The binder covers a patch of a bacterial nuclear transport factor 2 family protein made mostly of β-strands, with a helix and loops alongside. This surface mixes hydrophobic side chains with charged ones. Every structure here, and every gain, loss or tie, is an estimate from computation rather than a measurement.

Target sequence: MDPSNQGVKPKLDGLITEFFRAVSFETGGVPPYETIRDLFIERALLIKNVGTTPEISSVDEFIRPREALVRSGTLARFHEAEVSESTLIFGNVAHRFSAYTKSGTSSGIAFEARGMITTQFINTPAGWKMSAMA

Starting binder, a nanobody: EVQLVESGGGLVQAGGSLRLSCAASGSIFSFNTMGWYRQAPGKQRVVVASIYASGTTKYSNSVKGRFTISRDNAKNTVYLQMNSLKPEDTAVYYCWLIDGDESFYWGQGTQVTVSS

In silico complex, binder last:
Amino acid sequence: MDPSNQGVKPKLDGLITEFFRAVSFETGGVPPYETIRDLFIERALLIKNVGTTPEISSVDEFIRPREALVRSGTLARFHEAEVSESTLIFGNVAHRFSAYTKSGTSSGIAFEARGMITTQFINTPAGWKMSAMA
Amino acid sequence: EVQLVESGGGLVQAGGSLRLSCAASGSIFSFNTMGWYRQAPGKQRVVVASIYASGTTKYSNSVKGRFTISRDNAKNTVYLQMNSLKPEDTAVYYCWLIDGDESFYWGQGTQVTVSS
């Protein structure tokens, strides 16, 4: 087994774990959304394609609306976690396909959701970062 | 965006039954929490039933035992079976969906009128 490949997977795991931690919060808390910026390259894309038209966002365009909902109390609790994944690494690029769960309280209504996320990673002079998440 | 279209409302006599349907567009139907709320004229909306992605259901006390929420993932449709209807059930019924990204979607509503 190549030792450098052994070191890469845990770094990618760490990026995903930190992303889900950064969006999650308990009632009365404030999620550390600002820490998300460090996980992505500056020109990264976050894509939500669950309706009829894709929603394509920069990191800031992803963060700002969510900060507003937490600040207003509309989103009162949120938890997101990866439950399974498949990760492929080739040199300085990687791809990950993840199953996730979400739960929380929105507009006073408790909710649960499931889904899949695909994530692209690149190795930069500052280390591994996410370049896209959809 | 997710779009929701309700149908199945109408006029029914007390003690009767109606079945409401809500068709959802998009790919997220089976993975999200959905439900129904109702709003009578001049009153606040009231959540009447919820169904989670897991299949777990919840009901308000005013409808428990009379209404049943269910979903058909193959048709992207949620249903509300309303039995033993009372005049107090008269309202516009809206289906809703929460996709977990803080987005709350609802339809145009369908009128249910229960006469005595």
């Amino acid at each position: 087994m190549d030792p450098s490949n052994q070191g890469v997977k845990p770094k990618l795991d760490g990026l995903i774990t930190e992303f889900f931690r950064a969006v999650s919060f308990e009632t009365g808390g404030v999620p550390p959304y600002e820490t998300i910026r460090d996980l992505f390259i500056e020109r990264a894309l976050l894509i939500k394609n669950v309706g009829t038209t894709p929603e394509i966002s920069s990191v800031d365009e992803f963060i700002r609306p969510r900060e507003a909902l937490v600040r207003s109390g509309t989103l009162a609790r949120f938890h997101e976690a990866e439950v399974s994944e498949s990760t492929l690494i080739f040199g300085n690029v990687a791809h990950r396909f993840s199953a996730y769960t979400k739960s929380g309280t929105s507009s006073g209504i408790a909710f649960e959701a499931r889904g899949m996320i695909t994530t692209q990673f690149i190795n930069t002079p500052a280390g591994w970062k996410m370049s896209a998440m959809a | 965006e997710v779009q929701l279209v309700e149908s199945g409302g109408g006029l029914v006599q007390a003690g009767g039954s109606l079945r409401l349907s809500c068709a959802a567009s998009g790919s997220i139907f089976s993975f999200n929490t959905m439900g129904w709320y109702r709003q009578a004229p001049g009153k606040q909306r009231v959540v009447v039933a919820s169904i989670y992605a897991s299949g777990t259901t919840k009901y308000s006390n005013s409808v428990k035992g009379r209404f049943t929420i269910s979903r058909d993932n193959a048709k992207n449709t949620v249903y509300l079976q309303m039995n033993s209807l009372k005049p107090e059930d008269t309202a516009v019924y809206y289906c809703w969906l929460i996709d977990g990204d803080e987005s709350f979607y609802w339809g145009q509503g369908t009128q249910v009128t229960v006469s005595s």

Residues are numbered sequentially along each chain, without an antibody numbering scheme. Each step mutates the reference, the best design so far. Mutated residues always belong to the binder, and the residues they touch belong to the target.

## Step 1: Positions 28 and 31

Problem: In CDR1, Ile28 rests on target Val50, while Phe31 lies against Arg114 and hydrogen-bonds to it, backbone to backbone. What follows from Ile28 to Asn and Phe31 to Leu?

Solution: The variant ranks about level, and the reference stays. The pose shifts: Asn28 only grazes Gly51, and Leu31 takes over Val50. New packing elsewhere may offset the lost backbone bonds.

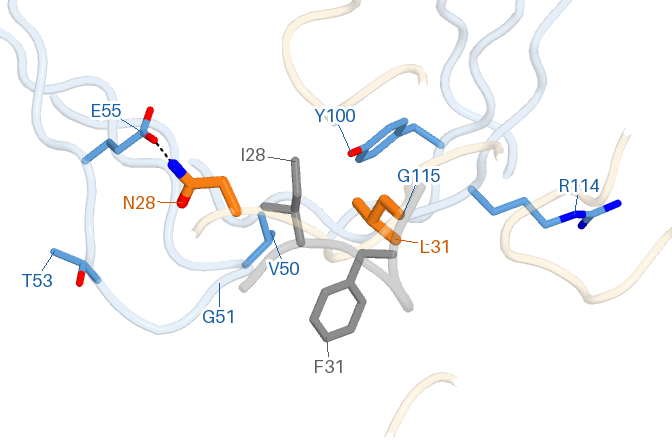
Phe31 to Leu and Ile28 to Asn near target Val50, Gly51 and Arg114, with the old binder laid onto the new pose (old side chains gray, new orange, target blue). Here and below, any dashes link polar atoms that lie close in one sampled model; a bond that most other predictions lack is treated as absent in the text.

## Step 2: Positions 53 and 100

Problem: Ala53 in CDR2 brushes target Glu112 and Arg114, and Gly100 in CDR3 brushes Phe78, Lys102 and Phe111. How do Ala53 to Tyr and Gly100 to Ile fare?

Solution: They score far below the reference. No reliable pose emerges, so contacts cannot explain why.

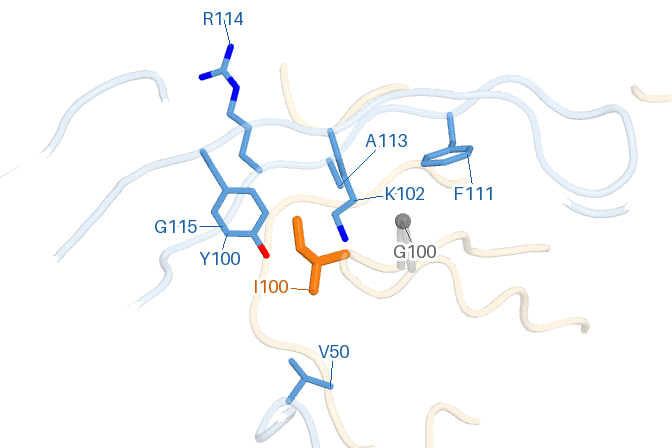
Gly100 to Ile, with target Val50, Tyr100, Lys102 and Phe111.

## Step 3: Positions 28 and 104

Problem: Ile28 touches target Val50, and Phe104 in CDR3 touches Ile109. What do Ile28 to Gln and Phe104 to Leu do?

Solution: Predicted affinity is higher, and this becomes the reference. Gln28 scarcely reaches Val50, but Leu104 meets both Ser107 and Ile109, and binder Glu102 gains packing on Phe111. Leucine may fit this edge more snugly, though neither mutation is tested alone.

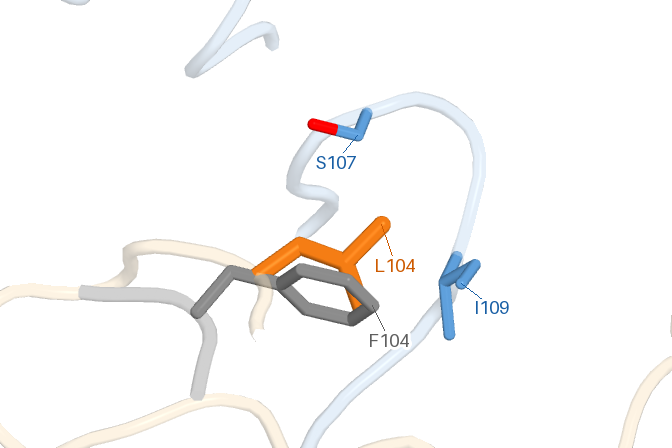
Phe104 to Leu, with target Ser107 and Ile109.

## Step 4: Positions 101 and 104

Problem: Asp101 in CDR3 forms a salt bridge with target Lys48 but sits near the like-charged Glu55. Leu104 contacts Ser107 and Ile109. How do Asp101 to Tyr and Leu104 to Ile compare?

Solution: The pair ranks far worse, with no dependable pose. Removing the charge that pairs with Lys48 is one possible cause.

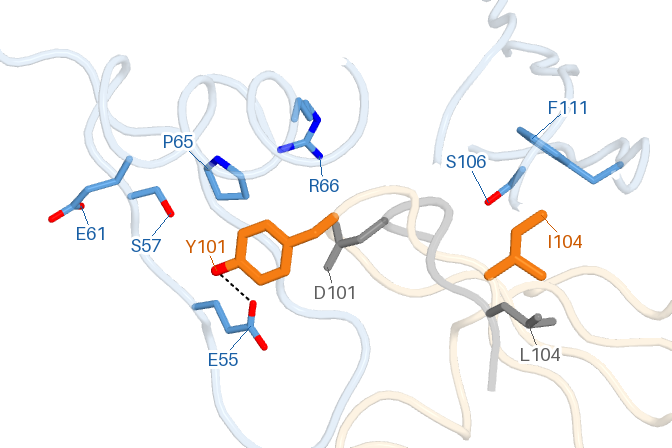
Asp101 to Tyr and Leu104 to Ile, with target Glu55, Arg66, Ser106 and Phe111.

## Step 5: Positions 53 and 98

Problem: Ala53 now lies against target Ala113 and Arg114, and Ile98 in CDR3 against Ser106, Ile109 and Phe111. What comes of Ala53 to Tyr and Ile98 to Ser?

Solution: The change is computed to be unfavorable. In a shifted pose, Tyr53 adds Glu112, while Ser98 keeps only Phe111. A small polar side chain probably covers this hydrophobic patch poorly.

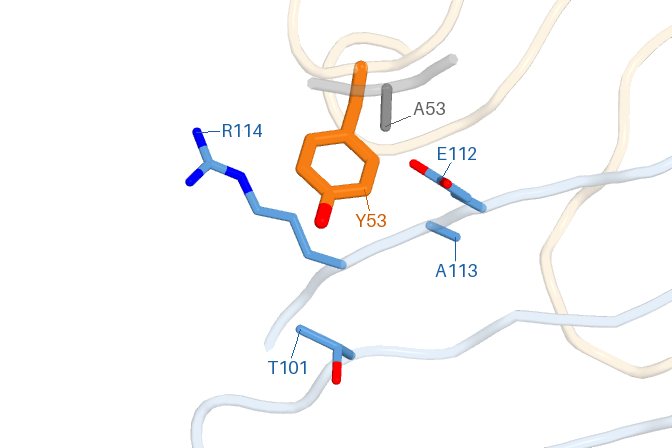
Ala53 to Tyr, with target Glu112, Ala113 and Arg114.

## Step 6: Positions 52 and 53

Problem: In CDR2, Tyr52 leans on target Glu112, and Ala53 on Ala113 and Arg114. What happens with Tyr52 to Leu and Ala53 to Asp?

Solution: By the model, the variant is far less likely to bind, and its placement is uncertain. Losing the ring, or adding an acid near Glu112, could be responsible.

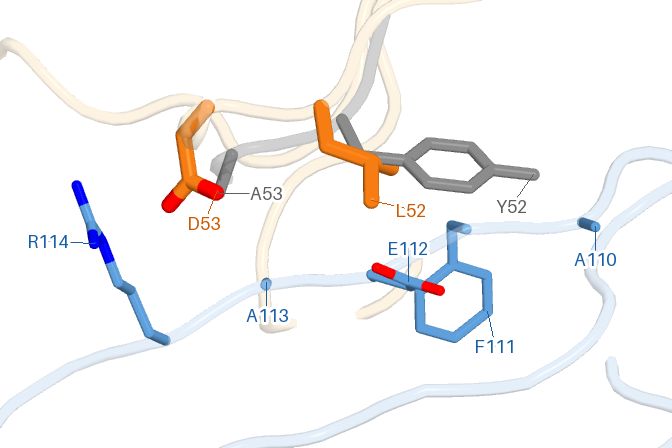
Tyr52 to Leu and Ala53 to Asp, laid onto the earlier pose, with target Phe111, Glu112 and Arg114.

## Step 7: Positions 31 and 104

Problem: Phe31 has its packing and backbone bond with target Arg114, and Leu104 touches Ser107 and Ile109. Where do Phe31 to Gly and Leu104 to Met rank?

Solution: They rank worse. Met104 keeps both neighbors, whereas Gly31 merely skims Ala113 and Arg114. The lost hold on Arg114 is the likelier cost.

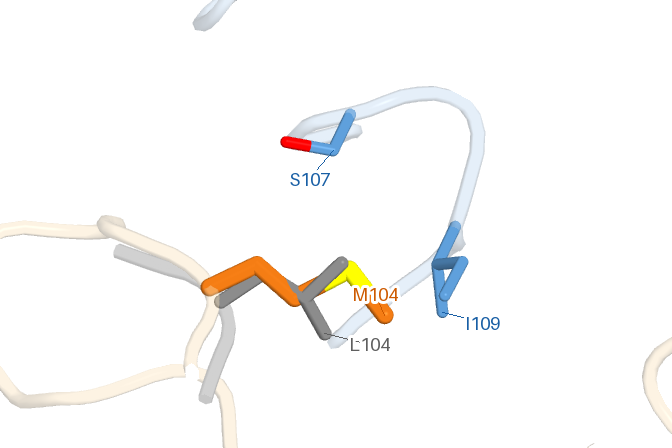
Leu104 to Met, with target Ser107 and Ile109.

## Step 8: Positions 53 and 104

Problem: Ala53 adjoins target Ala113 and Arg114, and Leu104 adjoins Ser107 and Ile109. What is the effect of Ala53 to Asn and Leu104 to His?

Solution: Predicted affinity is lower. Asn53 hydrogen-bonds to the Arg114 backbone and His104 to Ser107. However, His104 and binder Val47 no longer cover Ile109, and binder Phe31 loses its backbone bond. The new polar contacts apparently fail to repay these losses.

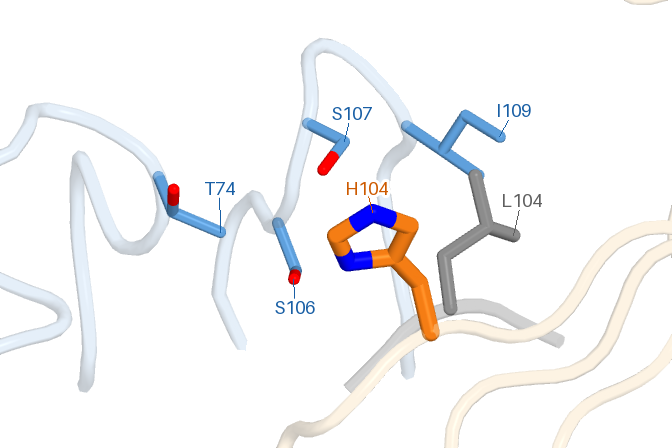
Leu104 to His, with target Ser106, Ser107 and Ile109.

## Step 9: Positions 31 and 102

Problem: Phe31 holds target Arg114. Glu102 in CDR3 forms salt bridges with Arg66 and Lys102, contacts Leu75, Phe78 and Phe111, and has a backbone hydrogen bond with Ser106. What about Phe31 to Tyr and Glu102 to Val?

Solution: This variant scores far below the reference. Tyr31 preserves the old contacts. Val102 keeps the hydrophobic packing but loses the salt bridges and hydrogen bond, suggesting that this site wants an acid.

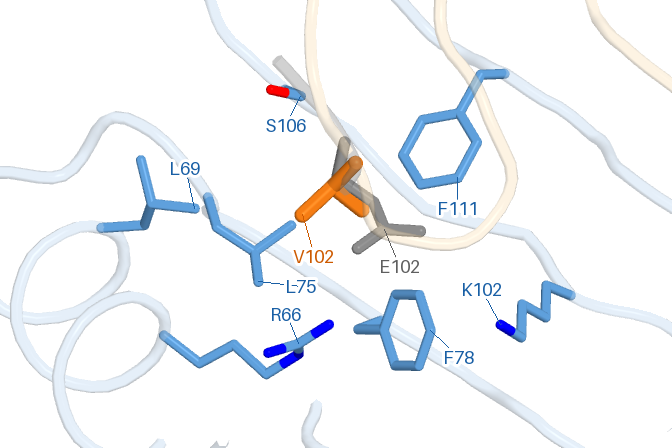
Glu102 to Val, with target Arg66, Leu75, Phe78, Lys102 and Phe111.

## Step 10: Positions 33 and 102

Problem: Thr33 in CDR1 touches target Phe111 and hydrogen-bonds to the Glu112 backbone. Glu102 pairs with Arg66 and Lys102. How do Thr33 to Asn and Glu102 to Trp perform?

Solution: They are computed to be strongly unfavorable, and no trustworthy pose results. Tryptophan cannot form those salt bridges, though Asn33 may share the blame.

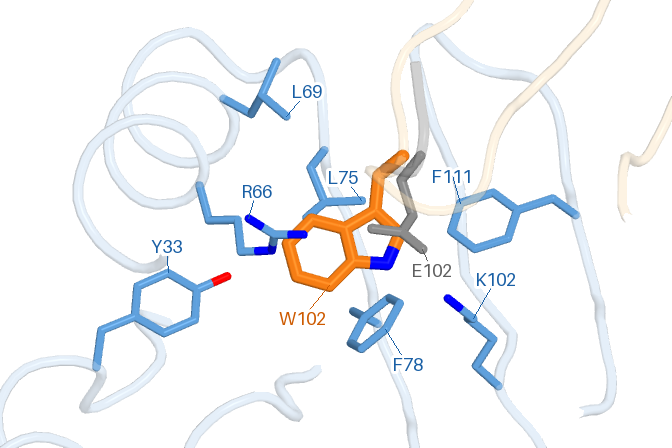
Glu102 to Trp, with target Arg66, Phe78, Lys102 and Phe111.

## Step 11: Positions 32 and 100

Problem: Asn32 in CDR1 hardly reaches target Glu112 and Ala113, and Gly100 makes a backbone hydrogen bond with Lys102. What do Asn32 to Leu and Gly100 to Ile bring?

Solution: The design ranks better and becomes the reference. Leu32 remains peripheral. Ile100 keeps the backbone bond and, along with binder Asp101, now packs against Lys48. Covering the lysine's hydrocarbon stem plausibly helps, although Leu32 may also contribute.

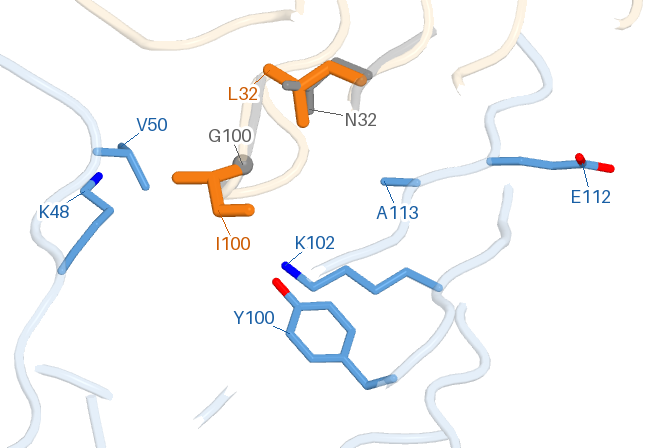
Gly100 to Ile and Asn32 to Leu, with target Lys48, Lys102, Glu112 and Ala113.

## Step 12: Positions 31 and 104

Problem: Phe31 still holds target Arg114, and Leu104 rests on Ser107 and Ile109. What results from Phe31 to Tyr and Leu104 to Tyr?

Solution: Predicted affinity is much lower. Both tyrosines retain their predecessors' contacts, leaving the drop unexplained. Tyr31 also appears in step 9, so it may have contributed there.

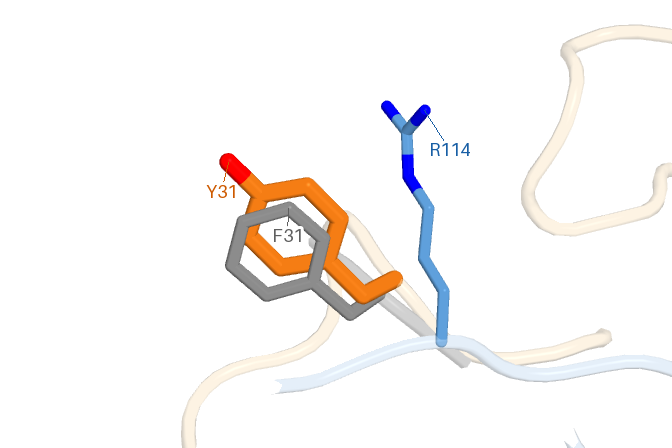
Phe31 to Tyr, with target Arg114.

## Step 13: Positions 100 and 104

Problem: Ile100 lies on target Lys48 and bonds through its backbone to Lys102, while Leu104 meets Ser107 and Ile109. How do Ile100 to Gly and Leu104 to Lys score?

Solution: They score far below the reference. Gly100 keeps the bond but leaves Lys48, and Lys104 touches only Ile109. Reduced packing and a charge beside a hydrophobic residue may both hurt.

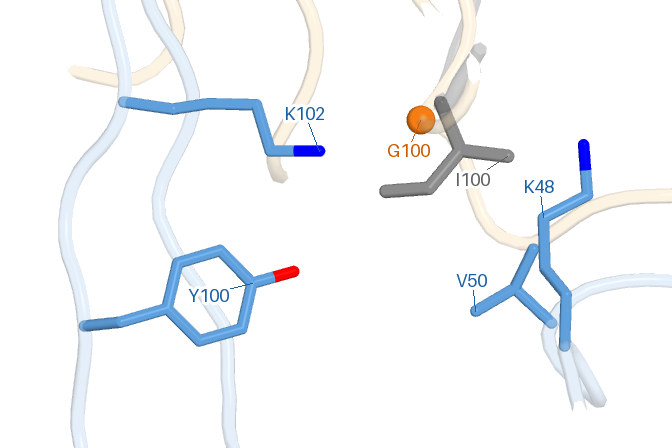
Ile100 to Gly, with target Lys48, Val50 and Lys102.

## Step 14: Positions 27 and 52

Problem: Ser27 in CDR1 hydrogen-bonds to the backbone of target Val50, and Tyr52 covers Phe111 and Glu112. What follows from Ser27 to Lys and Tyr52 to Asp?

Solution: The model finds binding far less likely and cannot settle on a pose. As in step 6, the ring is gone and an acid is introduced near Glu112, either of which might matter.

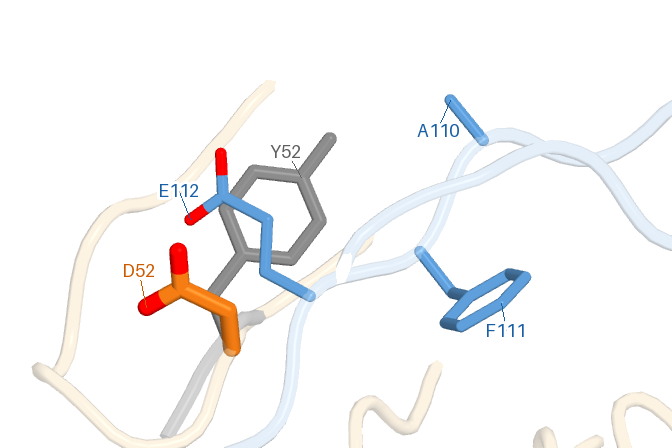
Tyr52 to Asp, laid onto the earlier pose, with target Ala110, Phe111 and Glu112.

## Step 15: Positions 27 and 104

Problem: Ser27 bonds to target Val50, and Leu104 sits against Ser107 and Ile109. How do Ser27 to Trp and Leu104 to Val fare?

Solution: The variant ranks far worse. Trp27 finds no lasting contact, Val104 trades Ile109 for Ser106, and binder Thr33 loses its backbone-to-backbone bond with Glu112. Valine may be too short to reach Ile109.

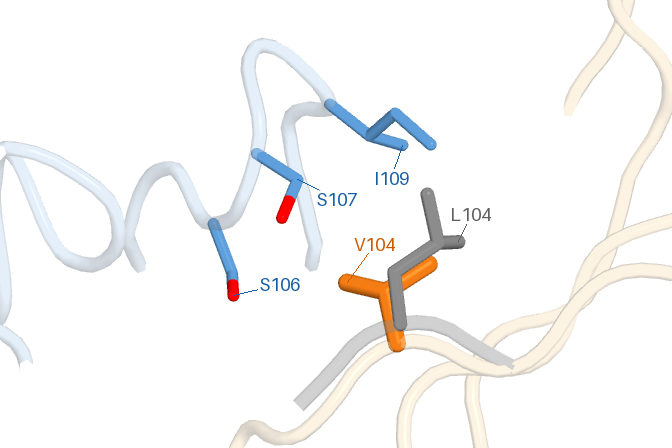
Leu104 to Val, with target Ser106, Ser107 and Ile109.

## Step 16: Positions 31 and 53

Problem: Phe31 and Ala53 both lie against target Arg114, and Phe31 also bonds to its backbone. What do Phe31 to Asp and Ala53 to Tyr do?

Solution: The pair is computed to be favorable and becomes the reference. Asp31 keeps the packing and backbone bond and adds a salt bridge to Arg114, while Tyr53 spreads across Glu112, Ala113 and Arg114. Charge pairing and broader coverage probably both help. Tyr53 and Ile100 fared badly together in step 2 but coexist here, so their effect seems to depend on the surrounding sequence.

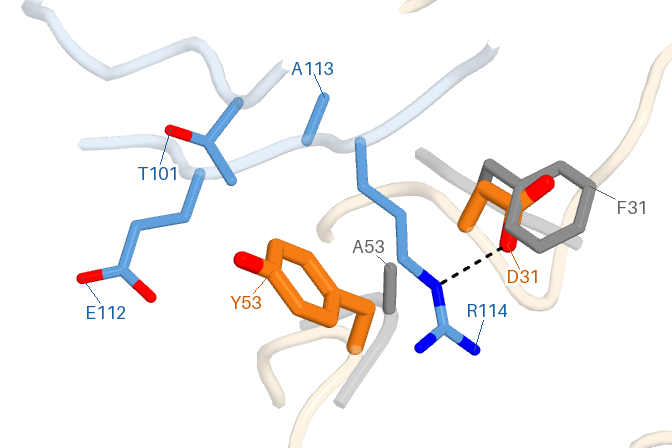
Phe31 to Asp and Ala53 to Tyr, with target Glu112, Ala113 and Arg114.

## What the predictions favor

The best design comes from step 16. It ranks far better than the start and has a confidently predicted interface. It carries Ile28 to Gln, Phe31 to Asp, Asn32 to Leu, Ala53 to Tyr, Gly100 to Ile and Phe104 to Leu.

Final sequence: EVQLVESGGGLVQAGGSLRLSCAASGSQFSDLTMGWYRQAPGKQRVVVASIYYSGTTKYSNSVKGRFTISRDNAKNTVYLQMNSLKPEDTAVYYCWLIDIDESLYWGQGTQVTVSS

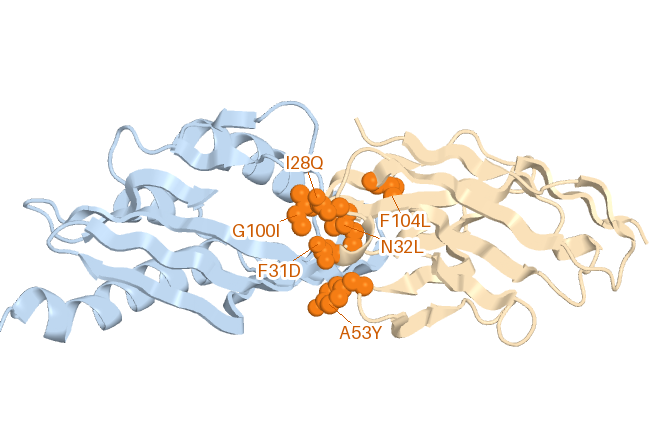
The final complex, with the target pale blue, the binder pale orange and side chains that differ from the start as orange spheres.

The predictions favor hydrophobic cover for target Ile109 and Phe111, supplied by binder Val47, Trp96, Ile98 and Leu104. Along the target strand from Phe111 to Arg114, they favor hydrogen bonds from binder Thr33 and tyrosines at positions 52 and 53. Binder Ile100 adds packing, on target Val50 in the final pose.

The target's basic residues appear to want acids: binder Asp31 for Arg114, Asp101 for Lys48, and Glu102 for Arg66 and Lys102.

The changes to avoid are removing the acids at binder positions 101 and 102, replacing Tyr52, shrinking Ile98, and putting glycine or tyrosine at 31. Every replacement tried for Leu104 also belongs to a worse-ranking design. Because all mutations come in pairs, these preferences for individual positions remain inferences.